Mutations in a minibinder against Cryptosporidium Mediator subunit 31

The target is Mediator of RNA polymerase II transcription subunit 31 from Cryptosporidium.

Target sequence: MLSEGESELLIEDENPIARFSLELEFVQCLSNPDYLQWLSKEGYFEDESFVNYLKYLLYWCEFPYVKYISYPHCIKMLRLLQIEDFRKNLSKEEVIQIIREQQTYQWIYSDIKKEHLKL

Starting binder sequence: NSLSEKEIKEKLEELKKKVEEKFGGEKEIKEHFLIHLEVAIKYALSQGDYEKATRFVKKFEKQLN

None of these binders has been made or assayed; all structures and effects on binding are predictions.

The first step mutates Phe33 to Leu in helix 2 of the starting binder, our initial template. Phe33 rests against target Leu22. Predicted binding is essentially unchanged, and the template stays as it is. Leu33 makes no lasting contact with the target, which suggests that the ring contributes little.

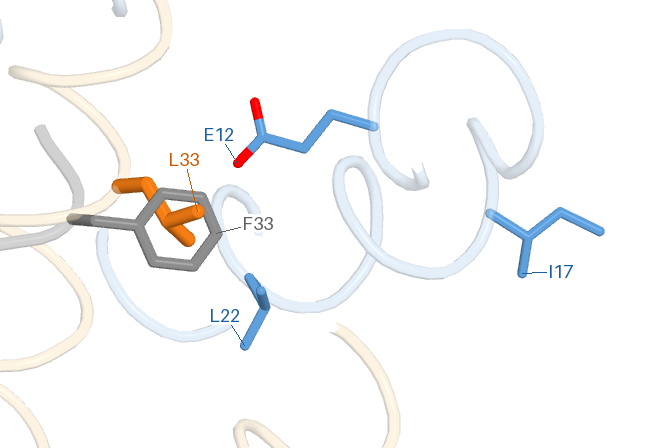
Binder Phe33 to Leu, with the old side chain in gray, the new one in orange, and target Glu12, Ile17 and Leu22 in blue. Each close-up shows one of several predicted models, with close polar atoms joined by dashes; the text follows the consensus of the predictions, so the two can differ.

Step 2 combines His32 to Leu in helix 2 with Lys59 to Glu in helix 3. His32 hydrogen-bonds to target Arg19 and lies against target Tyr53 and Tyr56, while Lys59 forms a salt bridge with target Glu25. The pair is predicted to weaken binding greatly and is dropped. The binder cannot be placed reliably, so its new contacts are unknown. Glu59 might repel target Glu25, but this step cannot separate the two mutations.

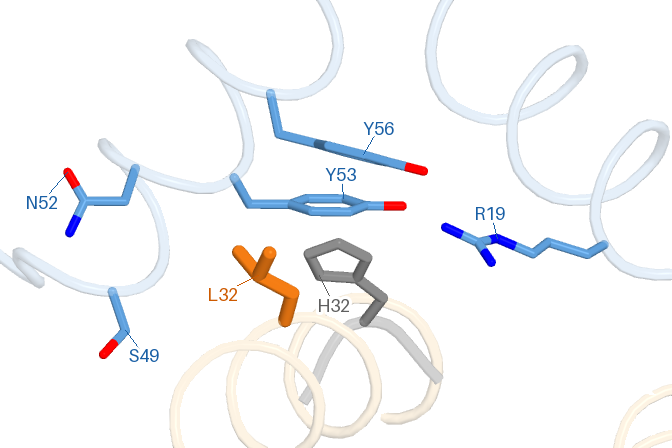
Binder His32 to Leu, with target Arg19, Ser49, Asn52, Tyr53 and Tyr56.

Step 3 makes His32 to Leu alone, replacing the ring that meets target Arg19, Tyr53 and Tyr56. This is a far poorer predicted binder than the template and is set aside. Again no dependable pose emerges, so Leu32 is enough to cause a large loss. The site may need a polar side chain, since leucine offers no hydrogen-bonding group to the arginine or the tyrosine hydroxyls.

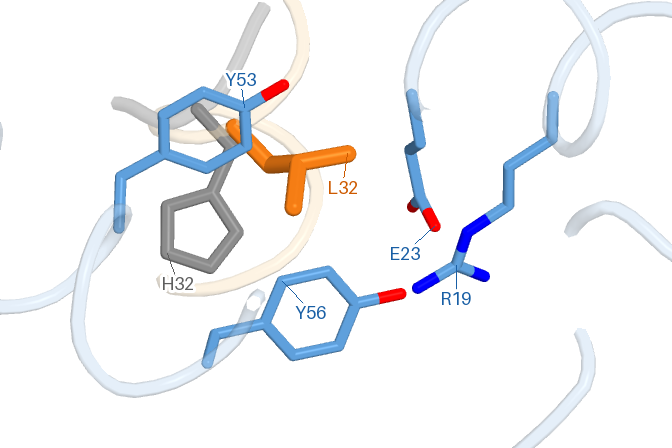
Binder His32 to Leu, with target Arg19, Glu23, Tyr53 and Tyr56.

Step 4 changes Glu28 to Tyr and Ser46 to Lys, at opposite ends of helix 2. Glu28 only grazes target Tyr56, whereas Ser46 sits against target Trp38 and hydrogen-bonds to it. The variant badly underperforms in silico and is not kept. Its position on the target is uncertain. A long, charged lysine may fit poorly beside the tryptophan, though Tyr28 could also be responsible.

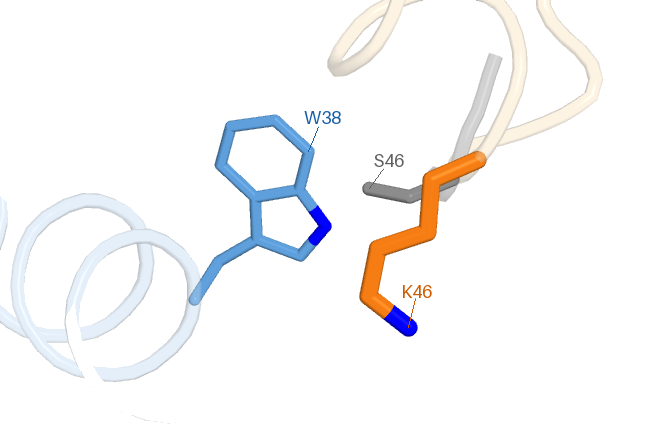
Binder Ser46 to Lys, with target Trp38.

In step 5, helix 3 receives Phe56 to Arg and Phe60 to Leu. Phe56 contacts target Glu25, and Phe60 contacts target Leu22. The result is a poorer predicted binder, so the template stands. Arg56 forms a salt bridge with target Glu25, but Leu60 has no stable contact, and binder Ser46 loses its hydrogen bond to target Trp38. The new charge pair apparently cannot make up for the lost aromatic packing and hydrogen bond.

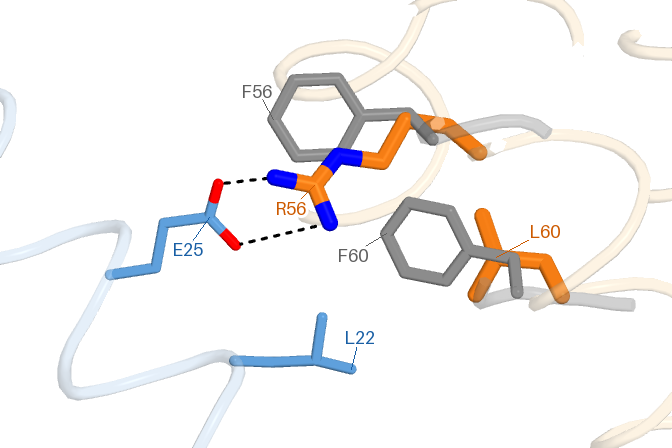
Binder Phe56 to Arg and Phe60 to Leu, with target Leu22 and Glu25.

Step 6 pairs Gly24 to Pro with His32 to Asn. Gly24 lies in a binder loop with no persistent target contact, and His32 touches target Arg19, Tyr53 and Tyr56. Together the mutations are predicted to strengthen binding greatly, and both enter the template. Asn32 stays against both tyrosines without the hydrogen bond to Arg19, while Pro24 remains off the interface. Binder Ile35 gains target Tyr44, binder Phe56 gains target Leu22, and binder Val39 trades target Tyr35 and Leu39 for Phe50. A compact polar residue may let helix 2 settle differently, and proline may stiffen the loop, but neither can be credited alone.

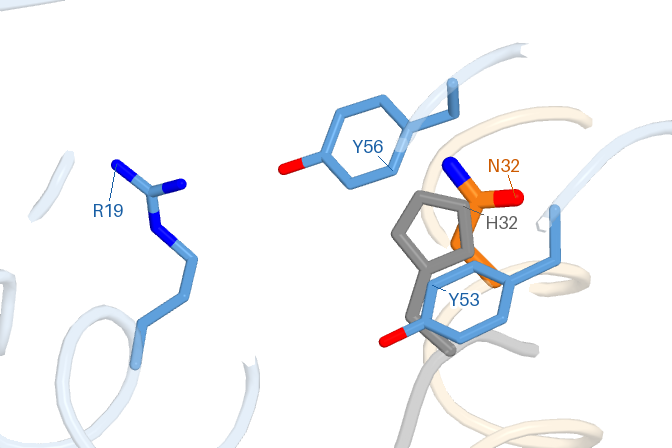
Binder His32 to Asn, with target Arg19, Tyr53 and Tyr56.

Step 7 introduces Glu31 to Asn and Ile35 to Leu in helix 2. Glu31 brushes target Ser49, and Ile35 nestles among target Tyr44, Phe50 and Tyr53. In silico the design underperforms the template by a wide margin and is dropped. Asn31 holds no contact, and Leu35 meets target Ser49 and Phe50 but neither tyrosine. Nearby packing also shifts, with binder His36 losing target Glu23 and binder Val39 moving from target Phe50 to Tyr35. The aromatic patch may prefer the shape of isoleucine, although Asn31 could share the blame.

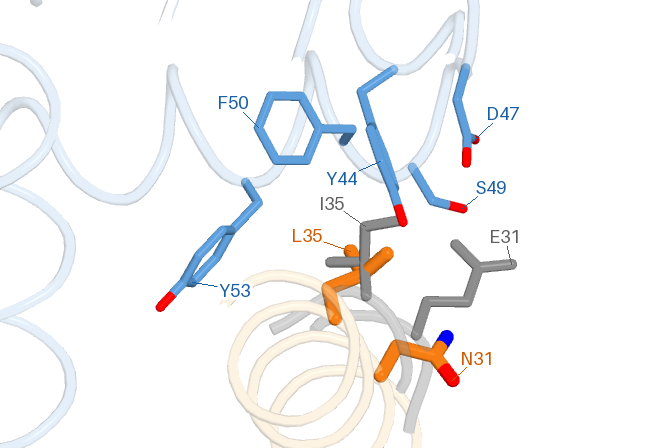
Binder Ile35 to Leu and Glu31 to Asn, with target Tyr44, Asp47, Ser49, Phe50 and Tyr53.

Step 8 mutates Lys59 to Gly. In the template, this lysine leans on target Leu22 and forms a salt bridge with target Glu25. The variant is a better predicted binder and becomes the template. Gly59 only skims target Ala18 and Leu22, and binder Gln63 loses its contact with Ala18. These contacts do not explain the gain. Possibly the absence of a side chain lets helix 3 sit more comfortably against the target.

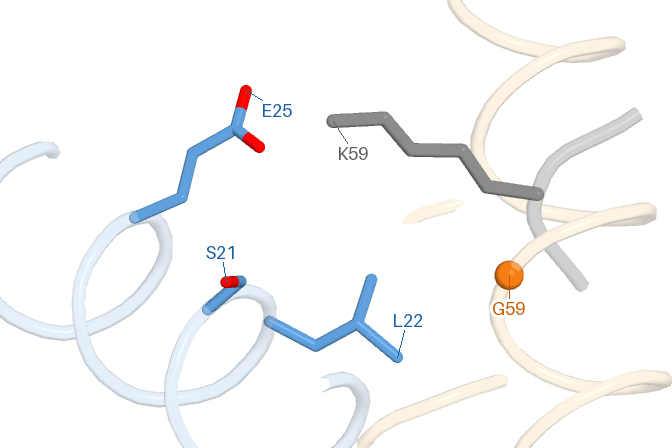
Binder Lys59 to Gly, with target Ser21, Leu22 and Glu25.

Step 9 tries Asn32 to Gln with Phe56 to Lys. Asn32 lies against target Tyr53 and Tyr56, and Phe56 covers target Leu22 and Glu25. The mutations are predicted to weaken binding sharply, and neither is kept. Gln32 retains only Tyr53, while Lys56 pairs with the charge of Glu25 but leaves Leu22. Binder Glu38 gains a hydrogen bond to target Tyr44, yet binder His36 loses both its packing against target Phe26 and its hydrogen bond to the Leu22 backbone. Either the longer amide or the missing ring may unsettle the center of the interface.

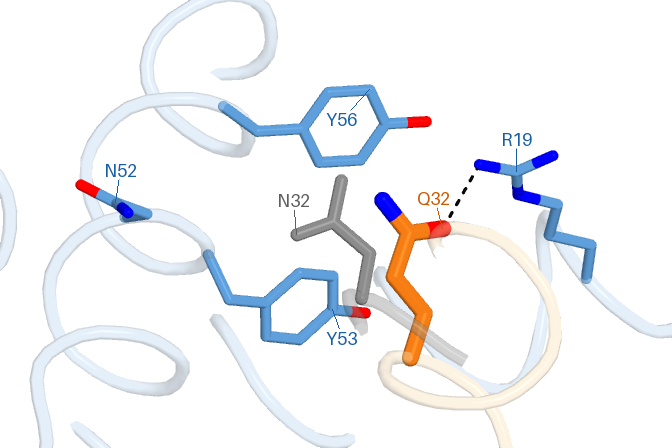
Binder Asn32 to Gln, with target Arg19, Asn52, Tyr53 and Tyr56.

Step 10 alters the end of helix 3 with Gln63 to Val and Leu64 to Asn. Gln63 rests on target Arg19, and Leu64 has no regular partner on the target. A much poorer predicted binder results, leaving the template unchanged. Val63 touches target Ala18 and Arg19, and Asn64 stays off the interface, so the contacts offer no clear cause. Both new residues favor helices less than those they replace, which could fray this end.

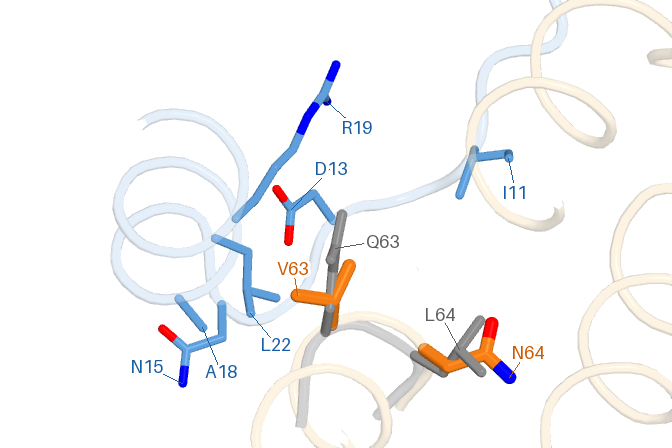
Binder Gln63 to Val and Leu64 to Asn, with target Ile11, Asn15, Ala18, Arg19 and Leu22.

Step 11 makes Tyr43 to Leu and Ser46 to Leu in helix 2. Tyr43 lies against target Tyr35 and Trp38, and Ser46 touches and hydrogen-bonds to the same tryptophan. The design underperforms heavily in silico and is discarded. No reliable pose is available. Losing the ring, the serine hydroxyl or both plausibly spoils the fit around target Trp38, where hydrophobicity alone seems insufficient.

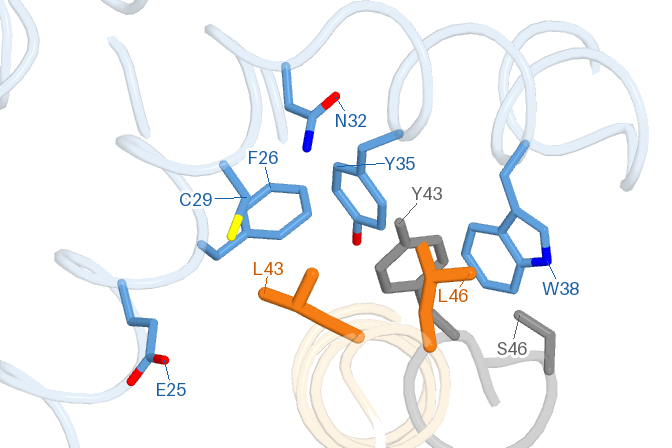
Binder Tyr43 to Leu and Ser46 to Leu, with target residues including Phe26, Tyr35 and Trp38.

Step 12 combines Ile35 to Leu with Phe56 to Leu. Ile35 contacts target Tyr44, Phe50 and Tyr53, and Phe56 contacts target Leu22 and Glu25. Binding is predicted to weaken greatly, so the template is retained. The modelled complex is too uncertain to assign contacts. Both designs carrying Leu35 fare poorly, consistent with a preference for isoleucine, although neither isolates that mutation.

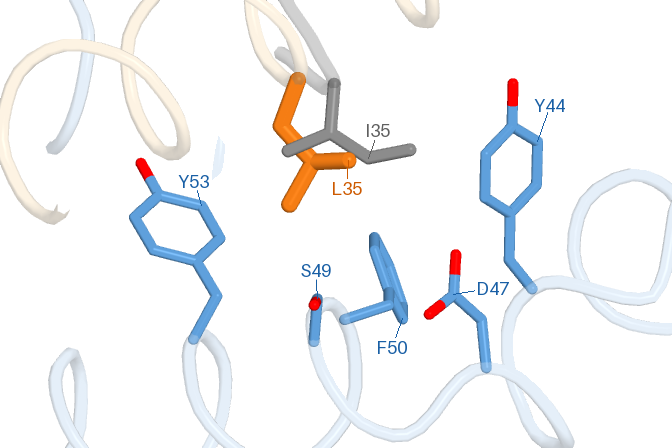
Binder Ile35 to Leu, with target Tyr44, Asp47, Ser49, Phe50 and Tyr53.

Step 13 changes Arg55 to Met in helix 3, where the arginine forms a salt bridge with target Glu25. This variant underperforms in silico and is not carried forward. Met55 makes no lasting contact, and binder Lys52 pairs with Glu25 instead. That substitute bridge appears not to replace the arginine fully.

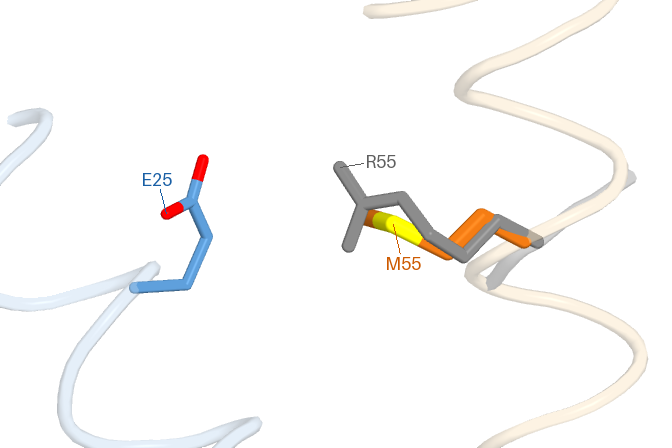
Binder Arg55 to Met, with target Glu25.

Step 14 mutates Phe56 to Tyr, at the ring that rests on target Leu22 and Glu25. Predicted binding is about level with the template, which keeps Phe56. Tyr56 preserves both contacts and adds a hydrogen bond to Glu25. The ring is probably what matters, and the new bond may only repay the cost of taking polar groups out of water.

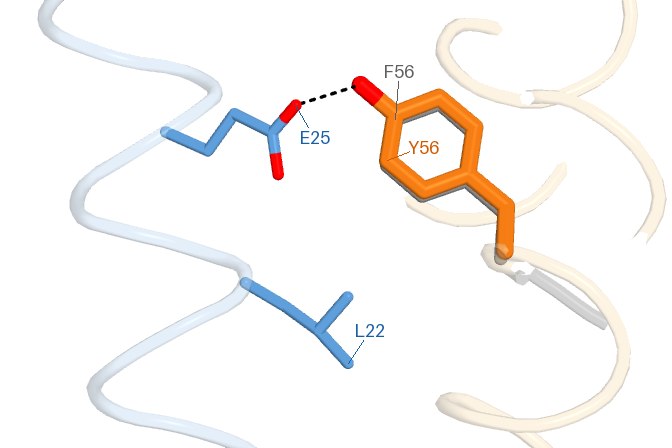
Binder Phe56 to Tyr, with target Leu22 and Glu25.

Step 15 makes Gly59 to Val, where glycine lightly touches target Ala18 and Leu22. The variant is a far poorer predicted binder, and glycine stays. Val59 now sits against Leu22 and binder Gln63 regains Ala18, so added contact does not ensure a gain. Valine branches close to the backbone and cannot bend away as lysine can, so it may crowd the target or strain helix 3.

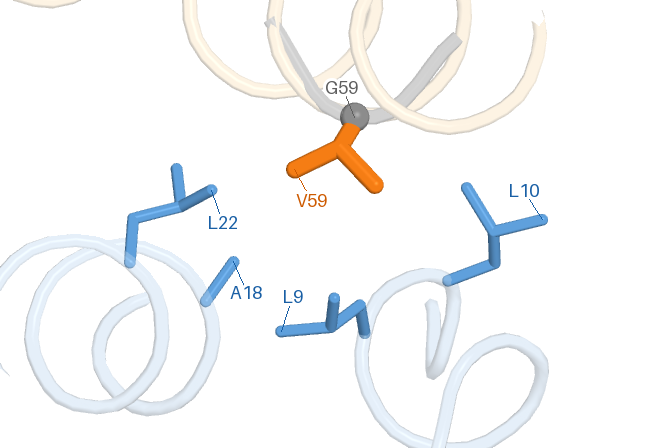
Binder Gly59 to Val, with the old binder laid onto the new pose, beside target Leu9, Leu10, Ala18 and Leu22.

Step 16 changes Gln63 to Phe, replacing the side chain that lies along target Arg19. The mutation is predicted to weaken binding severely and is dropped. With no trustworthy pose, the cause is uncertain. Alongside the Val63 design, it hints that a flexible polar residue suits this spot better than a hydrophobic one.

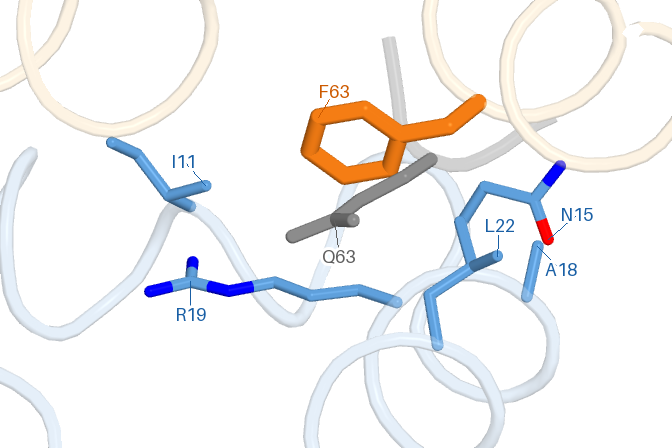
Binder Gln63 to Phe, with target Ile11, Asn15, Ala18, Arg19 and Leu22.

The best design overall is the template from step 8, carrying Gly24 to Pro, His32 to Asn and Lys59 to Gly. It far outperforms the starting binder in silico, and its interface is modelled with confidence.

Final binder sequence: NSLSEKEIKEKLEELKKKVEEKFPGEKEIKENFLIHLEVAIKYALSQGDYEKATRFVKGFEKQLN

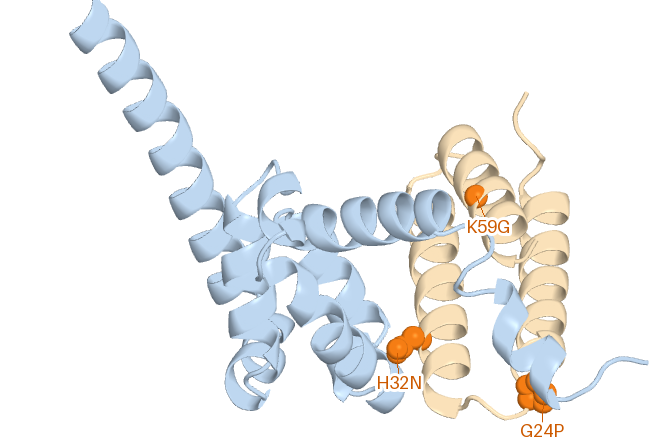
The final complex, with the target in pale blue, the binder in pale orange and the side chains that differ from the start as orange spheres.

For this target, the predictions favor a binder whose helix 2 closely fits a largely aromatic surface. Binder Ile35 and Val39 supply branched hydrophobic side chains that together cover target Phe26, Tyr44, Phe50 and Tyr53. Binder His36 packs centrally and hydrogen-bonds to target Tyr53 and the Leu22 backbone. Binder Lys42, aromatic Tyr43 and small, polar Ser46 surround target Trp38. The roles of His36, Val39 and Lys42 rest on modelled contacts alone. At binder position 32, beside target Tyr53 and Tyr56, compact polar Asn is favored, at least together with Pro24 in the loop.

On binder helix 3, the predictions favor Arg55 for target Glu25, Phe or Tyr at 56 and Phe60 for target Leu22, Gly at 59, and Gln63 beside target Arg19. They argue against binder Leu32, Met55, Val59 and Phe63. Less certainly, because the evidence comes from paired mutations, they also disfavor Leu35, bulky residues at 46, and the loss of the rings at 43, 56 and 60, even in exchange for a salt bridge.